Editing a nanobody against a thioesterase superfamily protein

The starting design is a nanobody that rests all three of its binding loops on a thioesterase superfamily protein from Pseudomonadota. All structures and binding effects here are computed estimates that experiments would have to confirm.

Target sequence: MPLPFVDHVGARITECAEGRSLLTLQVQSMHFNSQGAVHGAALFTLADTGMGAALFSILEPQERCSTIEVKINYFKPVLEGLVECRSQVVHRGRTVANIDSVLTVDGTVVGKANGSFAIFMPKTHGSA

Starting binder: QVQLQESGGGLVQAGGSLRLSCAASGSDTILLIAGWYRQAPGKEREFVAGILNSGRTEYADSVKGRFTISRDNDTVYLQMNSLKPEDTAVYYCAAGIFGLLGDEEDYAYWGQGTQVTVSS

Backbone model:
């Protein structure tokens, strides 16, 4: 399944292994809110996608995940540059995982997030 | 634009081996799922094997123990041993960002296919 919204926003997966991921977003004019800073929704997309990628990297082939909740805190406006979002699985239970994300620009923390994700096996895929 | 190019197909005697390769180019993001599908004349395209970026694999029952999927950065391989005439098909490489290896709809990118013909 393609991810057309993630692609449209411009989020890119550059690292993904062992319950960790790094995503990037090159700031462009399409990302700006009415105040001239990157819209929180673009940063949220980066965090939500990054958490999903981090968790996916430790799932079994038959497992799927989906977002239950992501809370994001925006500390500083983002005006330009490359946003990096590093996500790490904090805890992987049997059916629920908890993931952290930190957003930076040039090494400066601009936001943090935490999320909970469901882990499940789709019934139609479970029979090889 | 992501492009997938298969190679390594051809004609082989039953009991023989072939190694398919799939080279990916043009992606600016990591593709976390990759796999091989095949389509014989008059049949629907079917899952053969898949691999996660983590290295975990999944196989169709009909090829388990005979085929091995592997990957090396931007290239995915399918080692096909003990080939049978019923393995004759066009083999397609596929890749996607997320999803289940055996769910065809989760693969966003597809190669043009390479013919494998197994003679008796």
């Amino acid at each position: 399944m393609p991810l057309p919204f993630v692609d449209h926003v411009g989020a890119r997966i550059t690292e993904c292994a062992e319950g960790r991921s790094l995503l990037t977003l090159q700031v462009q004019s399409m990302h700006f809110n009415s105040q001239g800073a990157v819209h929180g929704a673009a940063l949220f997309t980066l965090a939500d996608t990054g958490m999903g990628a981090a968790l996916f990297s430790i799932l079994e082939p038959q497992e799927r995940c989906s977002t239950i909740e992501v809370k994001i805190n925006y500390f500083k406006p983002v005006l330009e540059g490359l946003v990096e979002c590093r996500s790490q699985v904090v805890h992987r239970g049997r059916t629920v995982a908890n993931i952290d994300s930190v957003l930076t620009v040039d090494g400066t923390v601009v936001g943090k997030a935490n999320g909970s994700f469901a882990i499940f096996m789709p019934k139609t895929h479970g029979s090889a | 634009q992501v492009q997938l190019q298969e190679s390594g197909g051809g004609l082989v005697q039953a009991g023989g081996s072939l190694r398919l390769s799939c080279a990916a180019s043009g992606s600016d993001t990591i593709l976390l799922i990759a796999g091989w599908y095949r389509q014989a004349p008059g049949k629907e395209r079917e899952f053969v094997a898949g691999i996660l970026n983590s290295g975990r694999t999944e196989y169709a029952d009909s090829v388990k123990g005979r085929f091995t999927i592997s990957r090396d950065n931007d290239t995915v391989y399918l080692q096909m041993n003990s080939l049978k005439p019923e393995d004759t098909a066009v083999y397609y490489c596929a890749a996607g960002i997320f999803g289940l290896l055996g769910d065809e709809e989760d693969y966003a990118y597809w190669g043009q296919g390479t013919q494998v013909t197994v003679s008796s």

Residues are numbered sequentially along each chain, without an antibody numbering scheme. The binder's CDR1 loop lies along the target strand from R12 to C16, with a salt bridge from D28 to target R12 and a backbone hydrogen bond from I30 to target I13. Binder L32, I33 and L52 gather around target F56, while R56 in CDR2 pairs with target E60. In CDR3, F98 lies against the target helix bearing T49, G52, A53 and F56, and D103 and D106 pair with target R64.

Each mutant is made from, and compared with, the best design so far, called the baseline. Edits always refer to binder residues.

1. May I ask whether G99E is bad news for binding? Yes, the prediction is very bad news. G99 in CDR3 only grazes target F56, and with glutamate there the mutant has no reliable pose, so there are no new contacts to read. Glycine takes little room and allows backbone shapes that other residues resist, and the loop may need either property. The starting design remains the baseline.

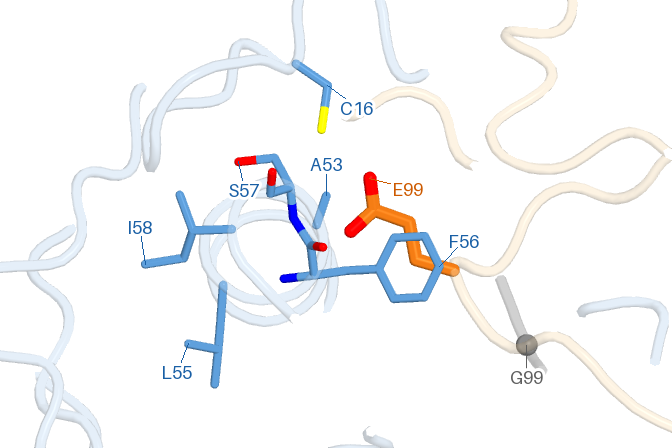
G99E overlaid on the earlier design's pose near target A53, F56 and S57, with the old side chain gray, the new one orange and target residues blue. Dashes in these pictures mark polar contacts in a single prediction; the text follows the consensus of the predictions, so the two can differ.

2. True or false: D28W would boost affinity for the target? False; predicted affinity falls sharply. D28 in CDR1 rests against target R12 and forms a salt bridge with it, whereas the tryptophan mutant cannot be placed with confidence. A bulky, neutral ring cannot supply that charge pairing and may also be hard to fit at this edge of the site. D28 stays.

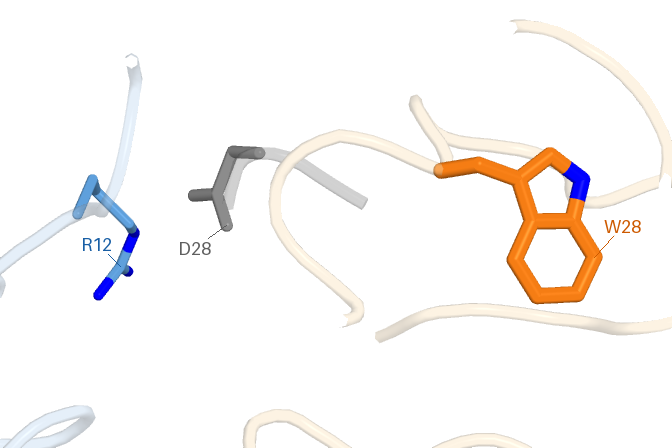
D28W overlaid on the earlier design's pose beside target R12.

3. Does G102D compromise binding relative to the baseline? No, it is a predicted improvement. G102 in CDR3 hardly reaches target H125, but the aspartate lies against that histidine and hydrogen-bonds to it. The gain plausibly comes from giving a polar partner to the target's tail, where K123 also offers a positive charge. G102D enters the baseline.

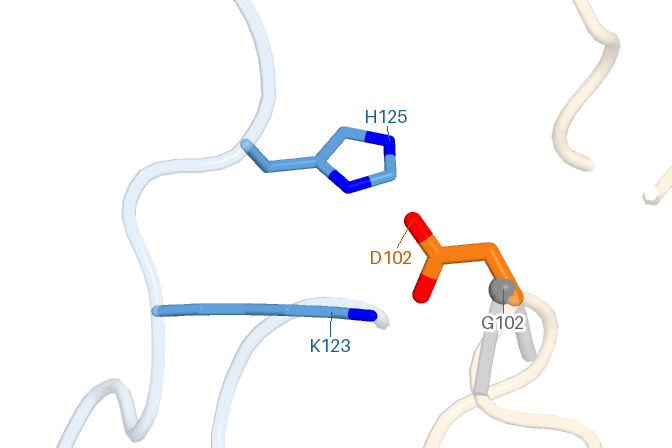
G102D with target K123 and H125.

4. In what direction, if any, would T29S+R56K move binding? Upward, according to the prediction. In CDR1, serine keeps the threonine's hydrogen bond to the backbone of target I13, and now leans on I13 instead of R12. In CDR2, lysine preserves the arginine's salt bridge to target E60 and its contact with P61, and also lies along E60. Binder F98 regains contacts with target I13 and T49 that it had in the starting design. These conservative edits may let the loops settle more closely, though neither can be credited alone. Both are carried forward.

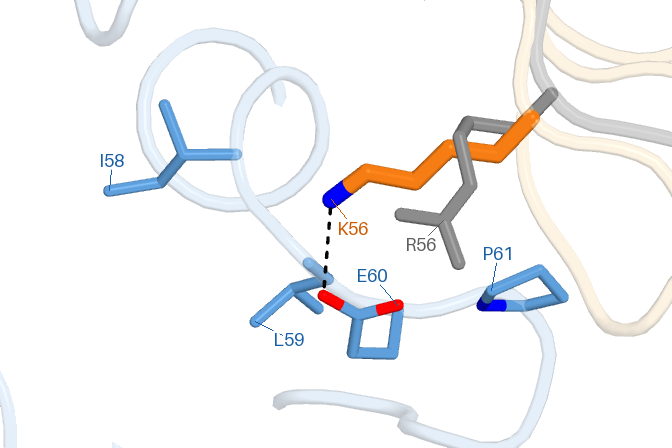
R56K beside target L59, E60 and P61.

5. Is I30V+L32Y bad news for binding? Yes, the modelled loss is large. Valine at 30 keeps the backbone bond to target I13 and the packing along I13, T14 and E15. Tyrosine at 32 still touches target C16 and F56, and adds contact with S57 and a hydrogen bond to its backbone. Elsewhere, however, binder N53 loses a hydrogen bond to the backbone of target C16, and F98 loses target T49. The larger ring may push neighboring loops out of place, but the valine could share the blame. Neither edit is kept.

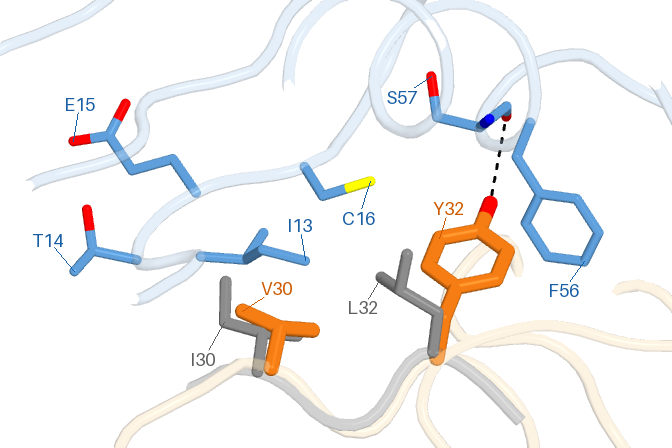
I30V+L32Y with target I13 through C16, F56 and S57.

6. True or false: D103E would raise affinity? False; computed affinity stays about level. D103 in CDR3 forms a salt bridge with target R64, while the longer glutamate pairs with target K123 instead. Binder L100 gains contact with R64, and D102 with K123. Trading one positive partner for another appears to be an even exchange, and the baseline keeps D103.

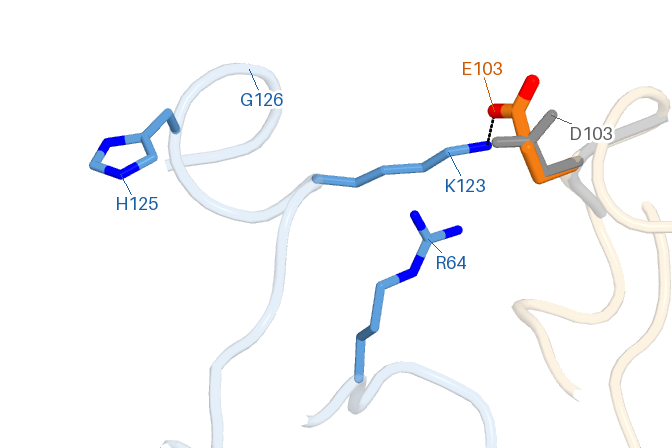
D103E with target R64, K123 and H125.

7. Does G99D compromise binding compared with the baseline? Yes, it is predicted to compromise it severely. The baseline's glycine just brushes target M1 and F56, and the aspartate mutant yields no dependable binding pose. Shortening the acid from glutamate to aspartate therefore offers no rescue. Charge, crowding or backbone strain could each be responsible. G99 is retained.

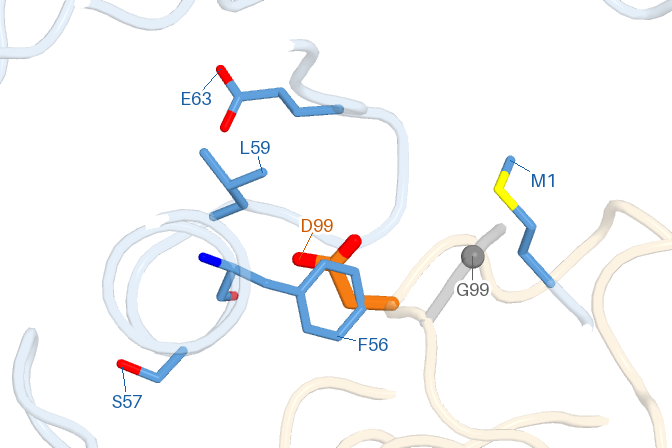
G99D overlaid on the earlier design's pose near target M1, F56 and E63.

8. Which way, if at all, would L100Y move binding? Downward, in the model. L100 in CDR3 sits against target Q62 and P122, and tyrosine extends that reach to R64 and H125. Meanwhile binder F98 loses target I13 and T49, and D103 loses its salt bridge to R64. The ring seems to win local contact at the expense of how the rest of CDR3 sits. The baseline keeps leucine.

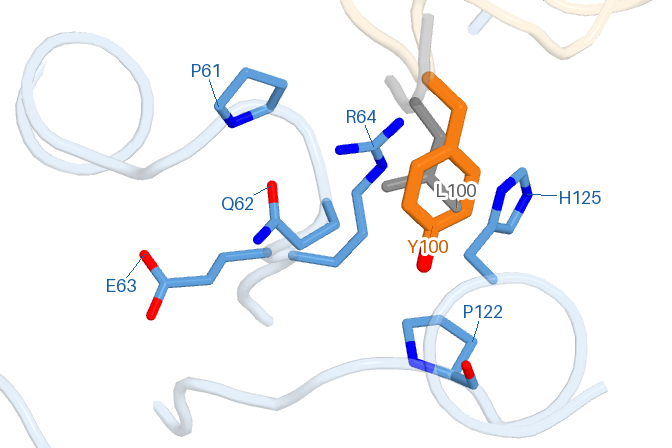
L100Y among target Q62, R64, P122 and H125.

9. May I ask whether G99V+L100E spells bad news for binding? Yes, a steep drop is predicted. Before the edits, G99 skims target M1 and F56, and L100 rests on Q62 and P122; afterward, no trustworthy pose emerges. Valine puts a branched side chain where there was none, and glutamate replaces a nonpolar contact with a charge. The earlier results at 99 make valine a suspect, but this mutant cannot separate the two. Both edits are dropped.

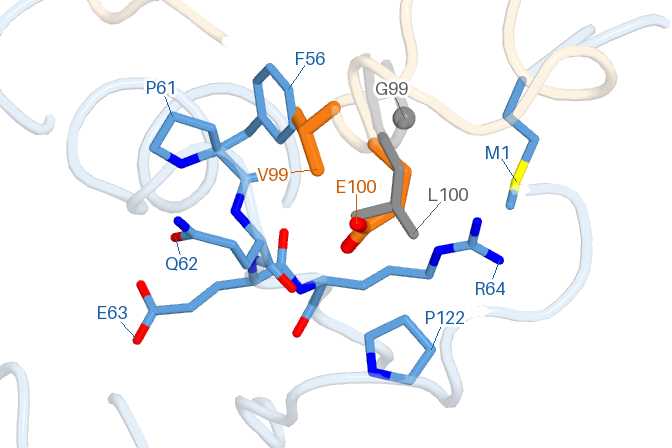
G99V+L100E overlaid on the earlier design's pose near target M1, F56, Q62 and P122.

10. True or false: G99F would strengthen binding? False; predicted affinity drops a long way. Phenylalanine might seem a natural partner for target M1 and F56, which the glycine scarcely touches, yet the mutant's placement is again uncertain. Since an uncharged ring fares as poorly as the acids, charge alone cannot explain this position. A need for minimal size or for glycine's backbone freedom fits every mutant tried here. G99 stays.

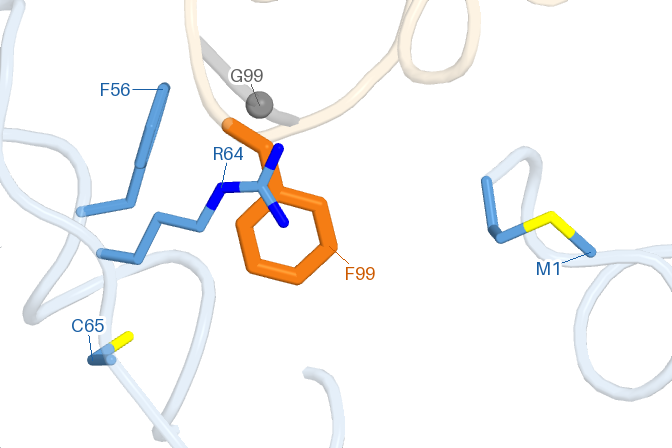
G99F with target M1, F56, R64 and C65.

11. Does K56T compromise binding relative to the baseline? Yes, the computed binding is weaker. Lysine in CDR2 lies along target E60 and P61 and forms a salt bridge with E60, while the short, neutral threonine keeps only P61. Binder L52 also loses target P61, N53 its bond to C16, and F98 its contact with T49, although L100 gains R64. A long, positive side chain probably helps hold CDR2 against this acidic spot, so K56 remains.

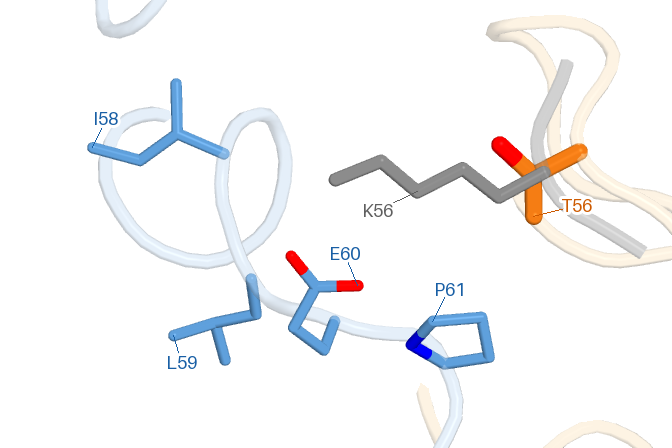
K56T beside target L59, E60 and P61.

12. In what direction, if any, would L32W+K56M shift binding? Far downward, by prediction. In the baseline, L32 fits against target C16 and F56, and K56 pairs with target E60; the mutant has no convincing pose to compare. Tryptophan may crowd the leucine's space, and methionine has much of lysine's length without its charge. Either could matter, and neither is tested alone. The baseline is unchanged.

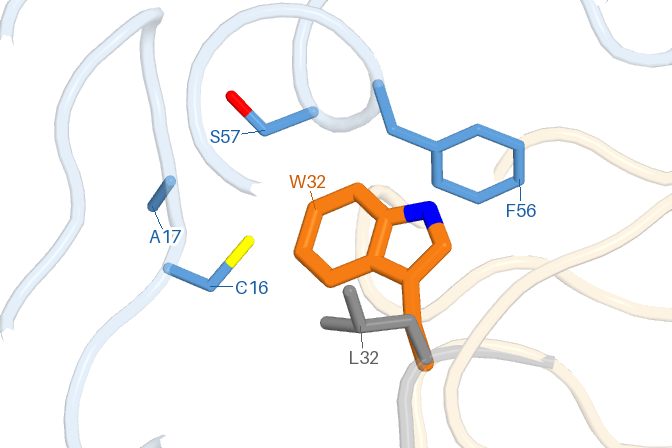
L32W with target C16, A17, F56 and S57.

13. Is I97F bad news for binding? No, the prediction is good news. Isoleucine and phenylalanine at this CDR3 position both rest on target L3, and the ring may cover that nonpolar side chain better. Binder K56 gains a hydrogen bond to the backbone of target L59, and L100 gains contact with R64. Against this, F98 loses target I13 and a backbone bond to M1, and D103 loses its salt bridge to R64. Such mixed changes do not fully explain the gain. I97F joins the baseline.

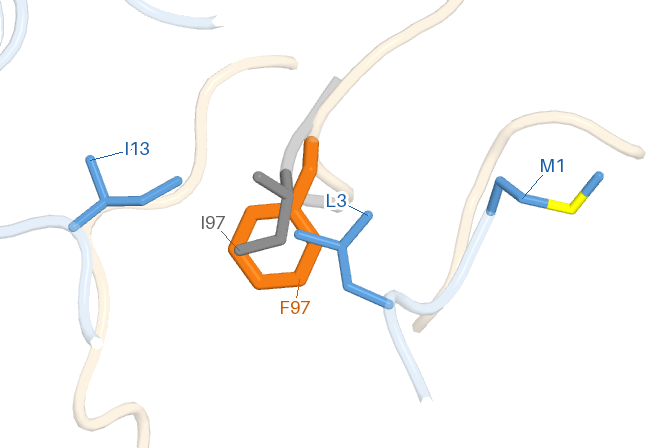
I97F with target M1, L3 and I13.

14. True or false: F98L would boost affinity for the target? False; modelled affinity goes down. F98 in CDR3 spans target L3, T49, G52, A53 and F56. Leucine retains only F56 from that set, though its backbone bonds to target M1. Binder K56 also loses its bond to target L59, and L100 its contact with R64. The small side chains of target G52 and A53 likely leave a surface that a broad ring covers better than leucine can. F98 is kept.

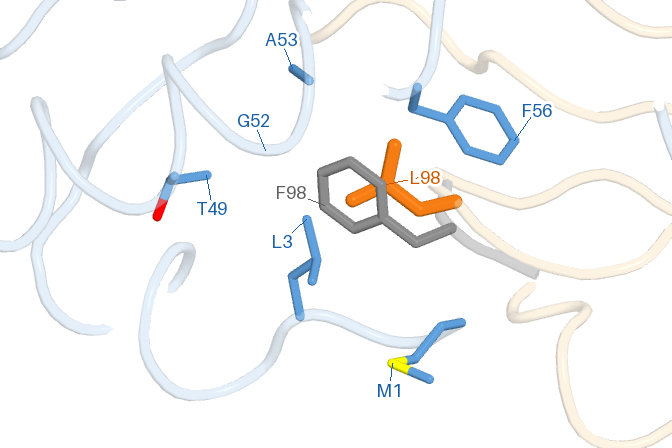
F98L with target L3, T49, G52, A53 and F56.

15. Does I30L compromise binding compared with the baseline? No, it is predicted to roughly match it. Leucine in CDR1 makes the same backbone hydrogen bond to target I13 as isoleucine, and lies along the same stretch of I13, T14 and E15. The pairing is between backbones, which may be why a similar side chain with different branching makes little difference. The baseline keeps I30.

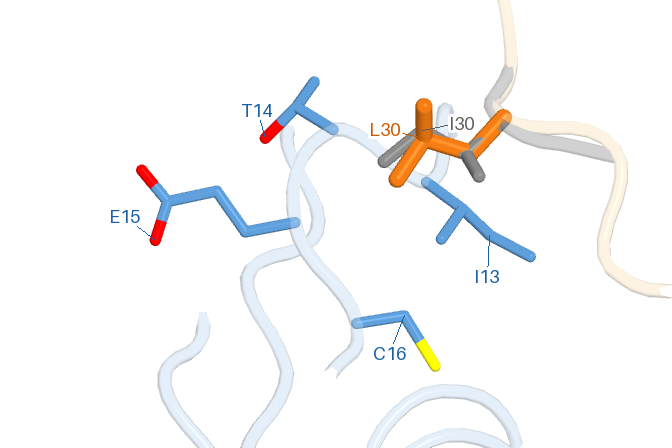
I30L along target I13, T14, E15 and C16.

The best design overall is mutant 13, which carries T29S+R56K+I97F+G102D. Its predicted binding is far better than that of the starting design, and its interface is modelled with confidence.

Final binder: QVQLQESGGGLVQAGGSLRLSCAASGSDSILLIAGWYRQAPGKEREFVAGILNSGKTEYADSVKGRFTISRDNDTVYLQMNSLKPEDTAVYYCAAGFFGLLDDEEDYAYWGQGTQVTVSS

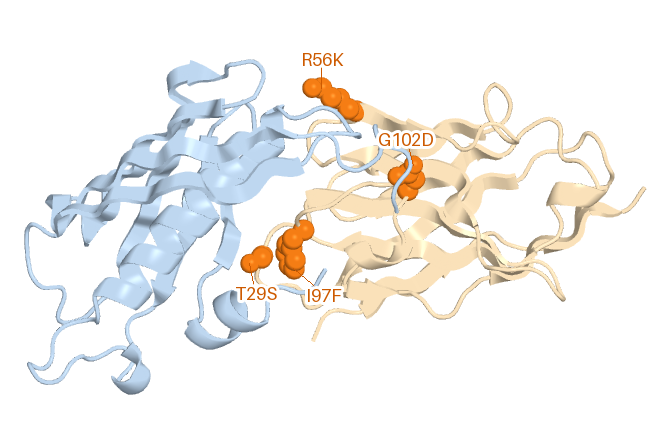
The whole final complex, with the target pale blue, the binder pale orange and the side chains that differ from the start as orange spheres.

For this target, the predictions favor a nonpolar center built on CDR3. Binder F98 covers the target helix from T49 to F56, F97 rests on target L3, and L32, I33 and L52 surround target F56. Glycine is favored at binder position 99, and leucine over tyrosine at 100. Along the target strand, CDR1 supplies hydrogen bonds to the backbone of I13, with serine at 29 and either isoleucine or leucine at 30.

Around that center, the predictions favor complementary charges: a long, positive side chain at binder 56 for target E60, and acids at 102 and 106 for target K123 and R64. Either acid serves at binder 103. Aspartate is preferred to tryptophan at 28, although in the final model it touches target R12 without the original salt bridge. The changes to avoid are adding a side chain at 99, shrinking the ring at 98 and putting a short, neutral residue at 56. Large aromatics at 32 also look risky, though they appear only alongside other edits.